The target was the enzyme L-dopachrome isomerase, in a sequence that may represent a single domain of the protein.

Target sequence: MPMIEVTTTEIVDREAAIAIKKALGGNISIFPGKPESRVMVVIRGETPIFFGGEEGPAALISVALFGEQPDETYDKYARVAVEAIVKALPTIDKSRIYVKYQTLTHKAWGKDFA

The site lay mostly on loops and was rich in acidic side chains. The starting design against it was a minibinder of 93 residues.

Starting sequence: SRSKRNAYRGARLKQSLLERFPEAASDPEMKAKIDAAADFVASGGSGSLEDAISALRDYREYAARRGGKGLSPEEFDNLVALLRKRHEESLSQ

Predicted structure:
Amino acid sequence: MPMIEVTTTEIVDREAAIAIKKALGGNISIFPGKPESRVMVVIRGETPIFFGGEEGPAALISVALFGEQPDETYDKYARVAVEAIVKALPTIDKSRIYVKYQTLTHKAWGKDFA
Amino acid sequence: SRSKRNAYRGARLKQSLLERFPEAASDPEMKAKIDAAADFVASGGSGSLEDAISALRDYREYAARRGGKGLSPEEFDNLVALLRKRHEESLSQ
């Protein structure tokens, strides 16, 4: 039941969107027990982002997960996600990408998918 | 529109290259290289792909020589792939 939201300043055409979804959804198995068939990926391009008060190419990757995951999986997935974004949207410098996690309980999900 | 999207993409490339090496803003040779690559993208990739790649390579070499951040080999390859994609799109129009 992972939900992944990518927000970026850049234009994301269909080819870039498919590449991002393939990388972010296809690597969800870094988190134990998370099949890609349960992943939603949302991509919002052409969105103003200010980082450190400065405008410029940037991205935010928000990942909602059901339950806590092993500590090492968060950094591992974040590295994969950042690499996928800079490959698909190469005007973005990796220092201007945030990856944020939110681990949700069963009740916070709004529907029983477990 | 396609023209507005191309202009947007060119502006983003220019902004990216200036952010990586801010001293380029006051260096006419460096600015010319950044502008050549950005203008190629802003035109929808309809100029010389070889000239755009050369400008990007020259930018990378100048930044390295000046001790700037510049582009890693992977970053350079990814931006070249972007230039090729814009050029291919221009050929299908």

On the target, Glu10, Asp13, Glu15, Glu46, Glu55 and Asp93 supplied negative charge, while Ile11, Pro57, Pro90 and Thr91 offered surfaces for packing. The binder met the site with helix 1, helix 5 and a loop residue, Lys69. Each candidate was made from the best design so far, called the baseline, and compared with it. All structures and binding outcomes described here were predicted by computation, and none came from an experiment.

## Candidate 1: R20L, N78R, K85R

With R20L, N78R and K85R, predicted affinity was far lower than for the starting design. In the baseline, Arg20 on binder helix 1 formed a salt bridge with target Asp93. On helix 5, Asn78 grazed the target near Pro90, and Lys85 paired with target Asp13 and Glu15. The candidate could not be placed reliably on the target. Leucine cannot form a salt bridge, which made R20L a plausible cause, but the mutations were not tested separately.

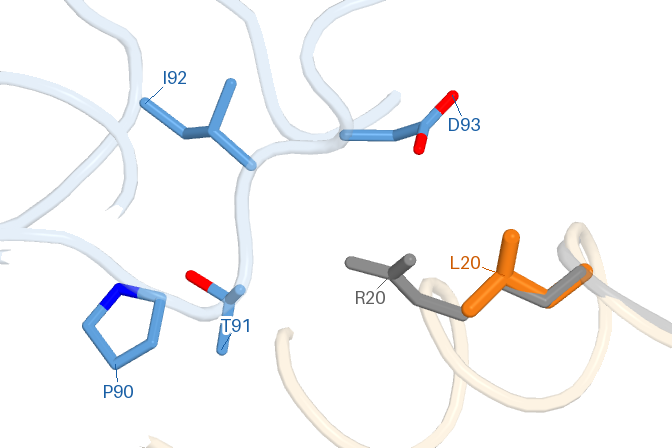
R20L is overlaid on the baseline pose near target Pro90, Thr91 and Asp93, with the old side chain in gray, the new one in orange and target residues in blue. Throughout, dashed lines are the polar contacts of just the one model drawn; a bond that most other predictions lack is treated as absent in the text.

## Candidate 2: L79F

L79F was predicted to weaken binding greatly. Leu79, on binder helix 5, rested against target Pro90, and phenylalanine reached both Pro90 and Thr91. The contacts alone did not explain the loss, although a rigid ring may have fitted this space less well than leucine.

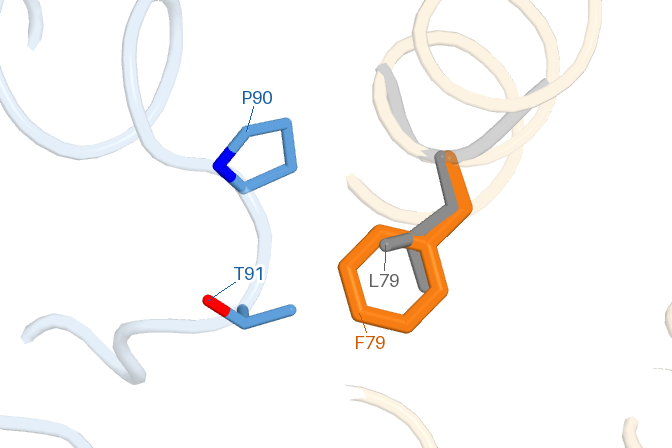
L79F is shown beside target Pro90 and Thr91.

## Candidate 3: S16M

The S16M candidate underperformed in silico by a wide margin. Ser16, on binder helix 1, lay against target Thr91 and hydrogen-bonded to its backbone. With methionine, no dependable model of the complex emerged. The longer side chain lacks a hydroxyl group, so it probably gave up the hydrogen bond while crowding a close approach between the chains.

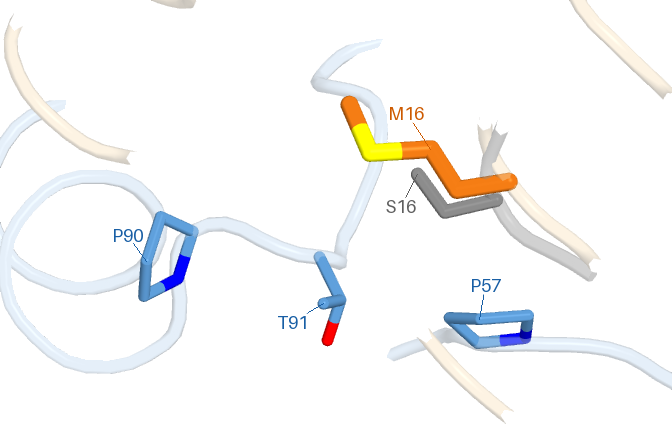
S16M is shown with target Pro57, Pro90 and Thr91.

## Candidate 4: K85A

K85A was predicted to be deleterious. Lys85, on binder helix 5, formed salt bridges with target Asp13 and Glu15, whereas alanine made no lasting contact. A short, uncharged side chain could not engage this acidic patch, which likely accounted for the decline.

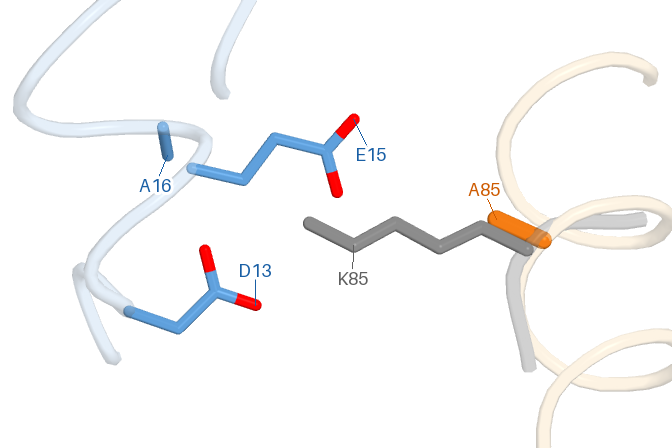
K85A is shown near target Asp13, Glu15 and Ala16.

## Candidate 5: R9W

After R9W, predicted affinity was much lower. Arg9, on binder helix 1, packed against target Ile11 and paired with target Asp13. Arginine suits such a mixed surface because it carries its charge at the end of a flexible hydrocarbon chain. Tryptophan left the binding mode uncertain, perhaps because its bulky, neutral ring could not follow the same path.

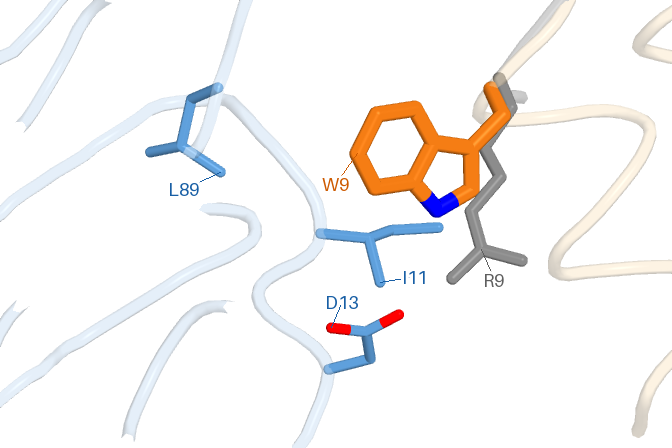
R9W is shown with target Ile11, Asp13 and Leu89.

## Candidate 6: Q15Y, R20Y, L79V

Together, Q15Y, R20Y and L79V were predicted to be strongly deleterious. Binder Gln15 had rested on target Pro57, Arg20 had paired with target Asp93, and Leu79 had covered target Pro90. No trustworthy arrangement was found for the mutant. As in candidate 1, the charge at position 20 was removed, but altered packing at either other position could also have contributed.

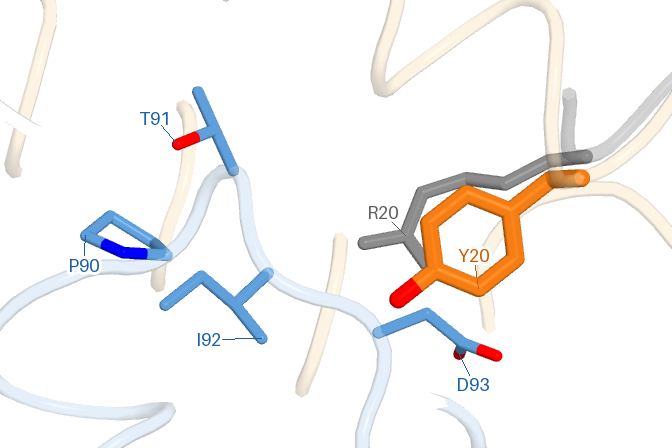
R20Y is overlaid on the baseline pose beside target Pro90, Thr91, Ile92 and Asp93.

## Candidate 7: R5I, R12L, R20S

The combination of R5I, R12L and R20S severely underperformed in silico. These arginines on binder helix 1 had formed salt bridges with target Glu46, Glu10 and Asp93, respectively. With neutral side chains in their place, the binder had no well-defined position on the target. The result suggested that charge complementarity along this helix mattered, without showing which arginine mattered most.

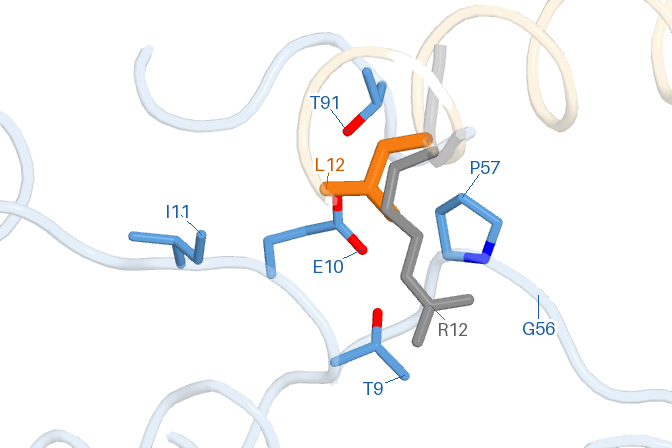
R12L is overlaid on the baseline pose among target Thr9, Glu10, Ile11 and Pro57.

## Candidate 8: A11I

A11I was predicted to strengthen binding. Neither alanine nor isoleucine at this position on binder helix 1 made a persistent contact with the target. The neighboring binder residue Arg12, however, gained a salt bridge with target Glu55 and packing against target Pro57. The benefit therefore appeared indirect, possibly arising from a small shift in the helix or in the orientation of Arg12. This candidate became the baseline, and A11I was carried forward.

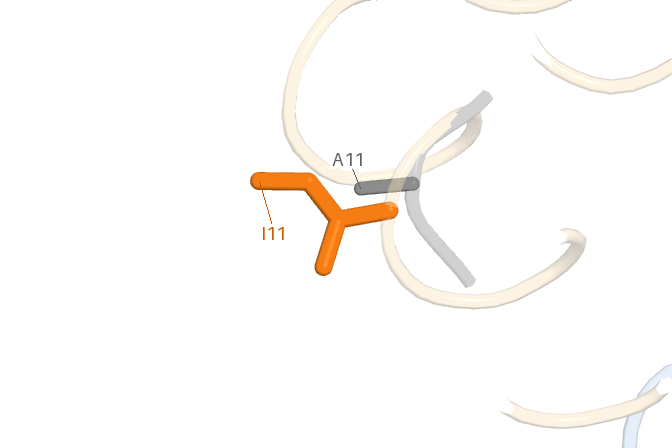
A11I is shown on the binder, with no target residue close enough to be drawn.

## Candidate 9: R9K, L13V, E89Q

With R9K, L13V and E89Q, predicted affinity fell far below that of the new baseline. There, binder Arg9 packed against target Ile11, though without its earlier salt bridge, and binder Leu13 touched target Thr91. Binder Glu89, on helix 5, sat near the like-charged target Asp13. The mutant complex could not be modelled with confidence. Any relief of repulsion by E89Q may have been outweighed by poorer packing from the shorter side chains on helix 1.

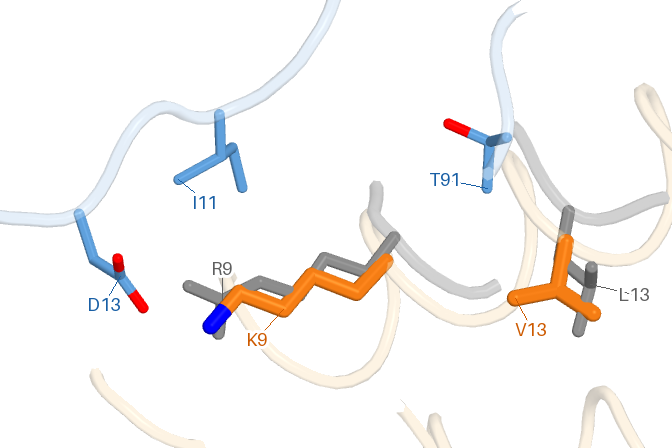
R9K and L13V are shown with target Ile11, Asp13 and Thr91.

## Candidate 10: Q15R

Q15R was predicted to be highly deleterious. Gln15, on binder helix 1, lay against target Pro57, and arginine in its place yielded no reliable binding geometry. The longer side chain may have been hard to accommodate against this loop. Although the site was acidic, extra positive charge was evidently not favored at every position.

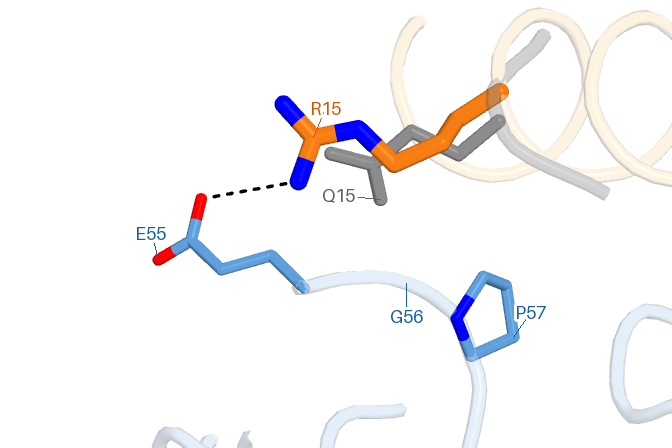
Q15R is shown beside target Glu55, Gly56 and Pro57.

## Candidate 11: L13I, N78Y, L79I

The candidate carrying L13I, N78Y and L79I greatly underperformed the baseline in silico. Binder Leu13 had contacted target Thr91, Leu79 had contacted target Pro90 and Thr91, and Asn78 had only brushed target Val86, Lys87 and Pro90. The placement of the mutant was too uncertain to assign new contacts. Isoleucine branches closer to the backbone than leucine and tyrosine adds considerable bulk, so either kind of change could have disturbed the fit.

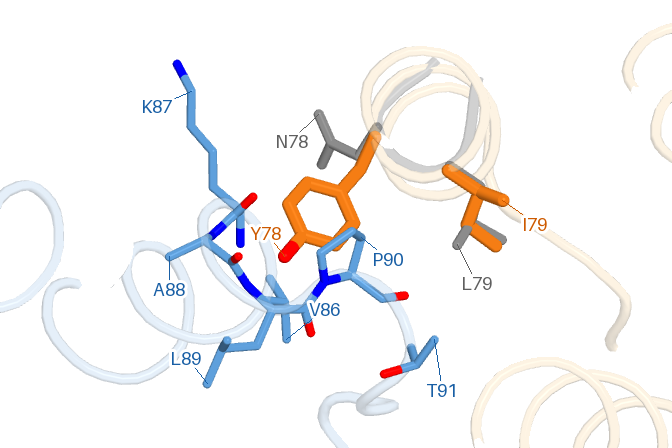
N78Y and L79I are overlaid on the baseline pose near target Val86, Lys87, Pro90 and Thr91.

## Candidate 12: R9Y

R9Y was predicted to weaken binding sharply. Binder Arg9 had packed against target Ile11, and the tyrosine variant gave no convincing complex. Together with R9W, this suggested that position 9 tolerated a large aromatic ring poorly, even beside a hydrophobic target residue.

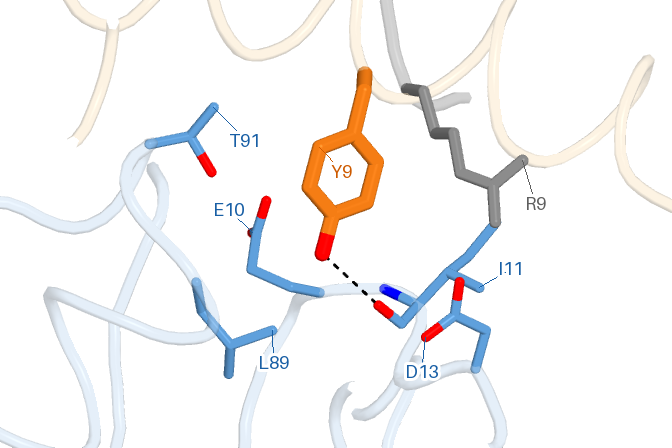
R9Y is shown with target Glu10, Ile11 and Asp13.

## Candidate 13: K69Y

For K69Y, predicted affinity was lower than for the baseline. Lys69 reached from a binder loop to form a salt bridge with target Asp93, whereas tyrosine found no consistent partner. As with K85A, the simplest explanation was the loss of a positive charge facing an acidic residue.

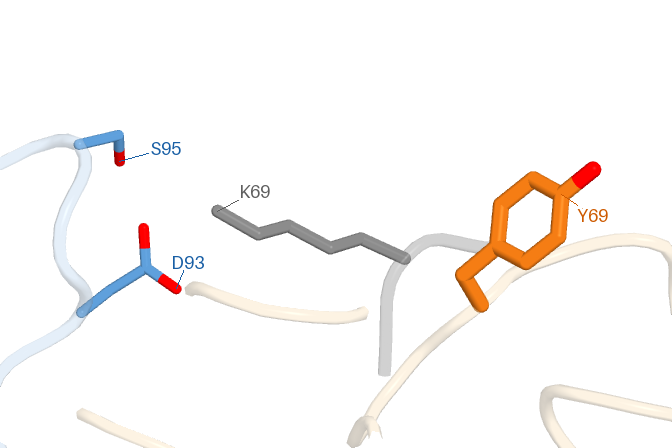
K69Y is shown near target Asp93 and Ser95.

## Candidate 14: L13F, D58E, S90R

The candidate combining L13F, D58E and S90R outperformed the baseline in silico. On binder helix 1, Phe13 packed against target Thr91, as leucine had. Binder positions 58, on helix 4, and 90, on helix 5, made no sustained target contact before or after mutation. Elsewhere, binder Lys69 gained a hydrogen bond to target Ser95. The broad ring may have covered Thr91 better, and Arg90 may have added long-range attraction to the acidic site, but no single mutation could be credited. All three were carried into the new baseline.

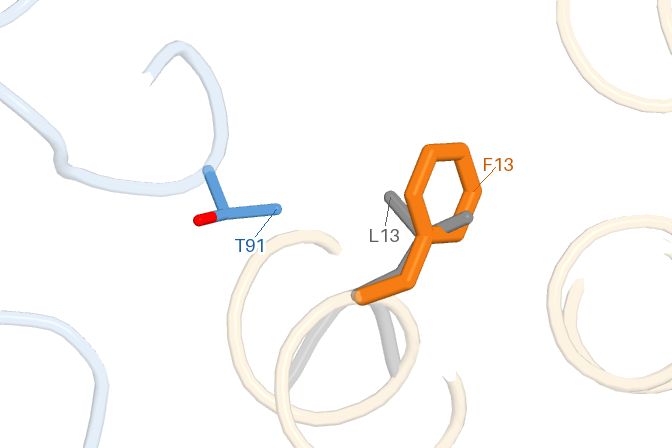
L13F is shown beside target Thr91.

## Candidate 15: R9Q, R12K, R86Y

R9Q, R12K and R86Y were jointly predicted to be deleterious. Binder Gln9 preserved the packing against target Ile11. Binder Arg12 had contacted target Thr9, Glu10 and Pro57 and formed salt bridges with Glu10 and Glu55, but lysine kept only the packing against Glu10. On binder helix 5, Arg86 had paired with target Asp13, whereas tyrosine merely skimmed target Ile11.

The contacts of binder Phe13 with target Thr91, Lys69 with target Ser95 and Asn78 with target Pro90 also disappeared. Lysine seemed unable to replace the reach and broad guanidinium group of arginine at position 12, although its share of the decline was not isolated.

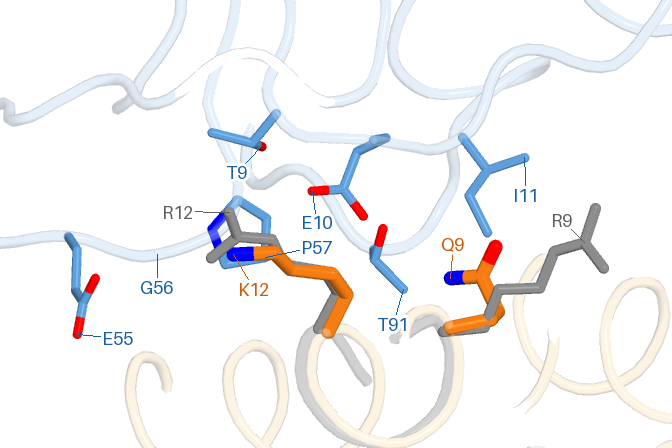
R12K and R9Q are shown among target Thr9, Glu10, Ile11, Glu55 and Pro57.

## Candidate 16: E19Q

E19Q was predicted to be beneficial. Glu19, on binder helix 1, had rested against target Arg96 without forming a salt bridge. Glutamine kept that packing and added hydrogen bonds to Arg96 and to the backbone of target Glu55, while the bond between binder Lys69 and target Ser95 was lost. Unlike a carboxylate, an amide can donate as well as accept hydrogen bonds. This ability, along with the removal of a negative charge near an acidic loop, probably explained the gain. The mutation was retained.

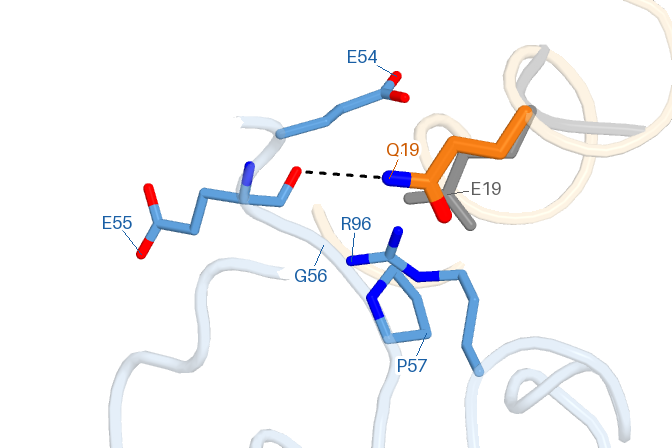
E19Q is shown with target Glu54, Glu55, Pro57 and Arg96.

## The final design

Candidate 16 was the best design overall. It carried A11I, L13F, E19Q, D58E and S90R, and its predicted affinity was far higher than that of the starting design. Its interface was modelled with confidence.

Final sequence: SRSKRNAYRGIRFKQSLLQRFPEAASDPEMKAKIDAAADFVASGGSGSLEDAISALREYREYAARRGGKGLSPEEFDNLVALLRKRHEERLSQ

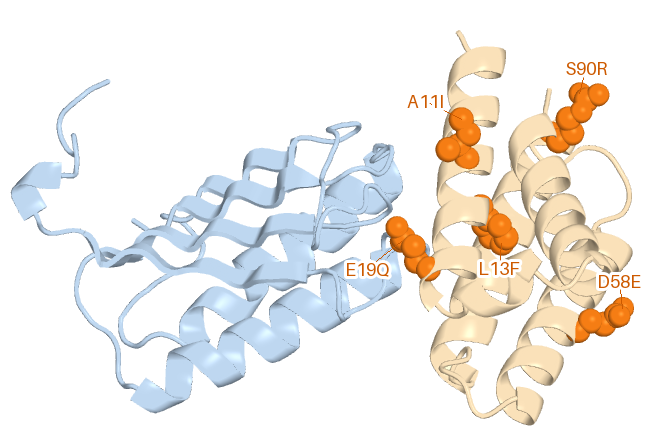
The final complex is shown with the target in pale blue, the binder in pale orange and the side chains that differ from the start as orange spheres.

## What the predictions favored

The predictions favored a binder that met the target's acidic residues with well-placed basic side chains. On helix 1, Arg5 faced target Glu46, Arg12 faced Glu10 and Glu55, and Arg20 faced Asp93. Binder Lys69 also engaged target Asp93, while Lys85 and Arg86 on helix 5 covered the patch around target Asp13. Single mutations supported the roles of the lysines, whereas these arginines were changed only in combination with other residues.

Between the charges, shape and hydrogen bonding appeared to matter. The preferred binder residues were a flexible arginine at position 9 against target Ile11, glutamine at 15 against Pro57, a small serine at 16 bonded to the backbone of Thr91, a neutral amide at 19 between Glu55 and Arg96, and leucine at 79 over Pro90. Isoleucine was favored at binder position 11 without a direct contact, and phenylalanine at 13 as part of a combination.

The changes to avoid, on these predictions, were removing the positive partners of the target's acidic residues, placing aromatic rings at binder positions 9 or 79, and introducing long side chains such as arginine at 15 or methionine at 16.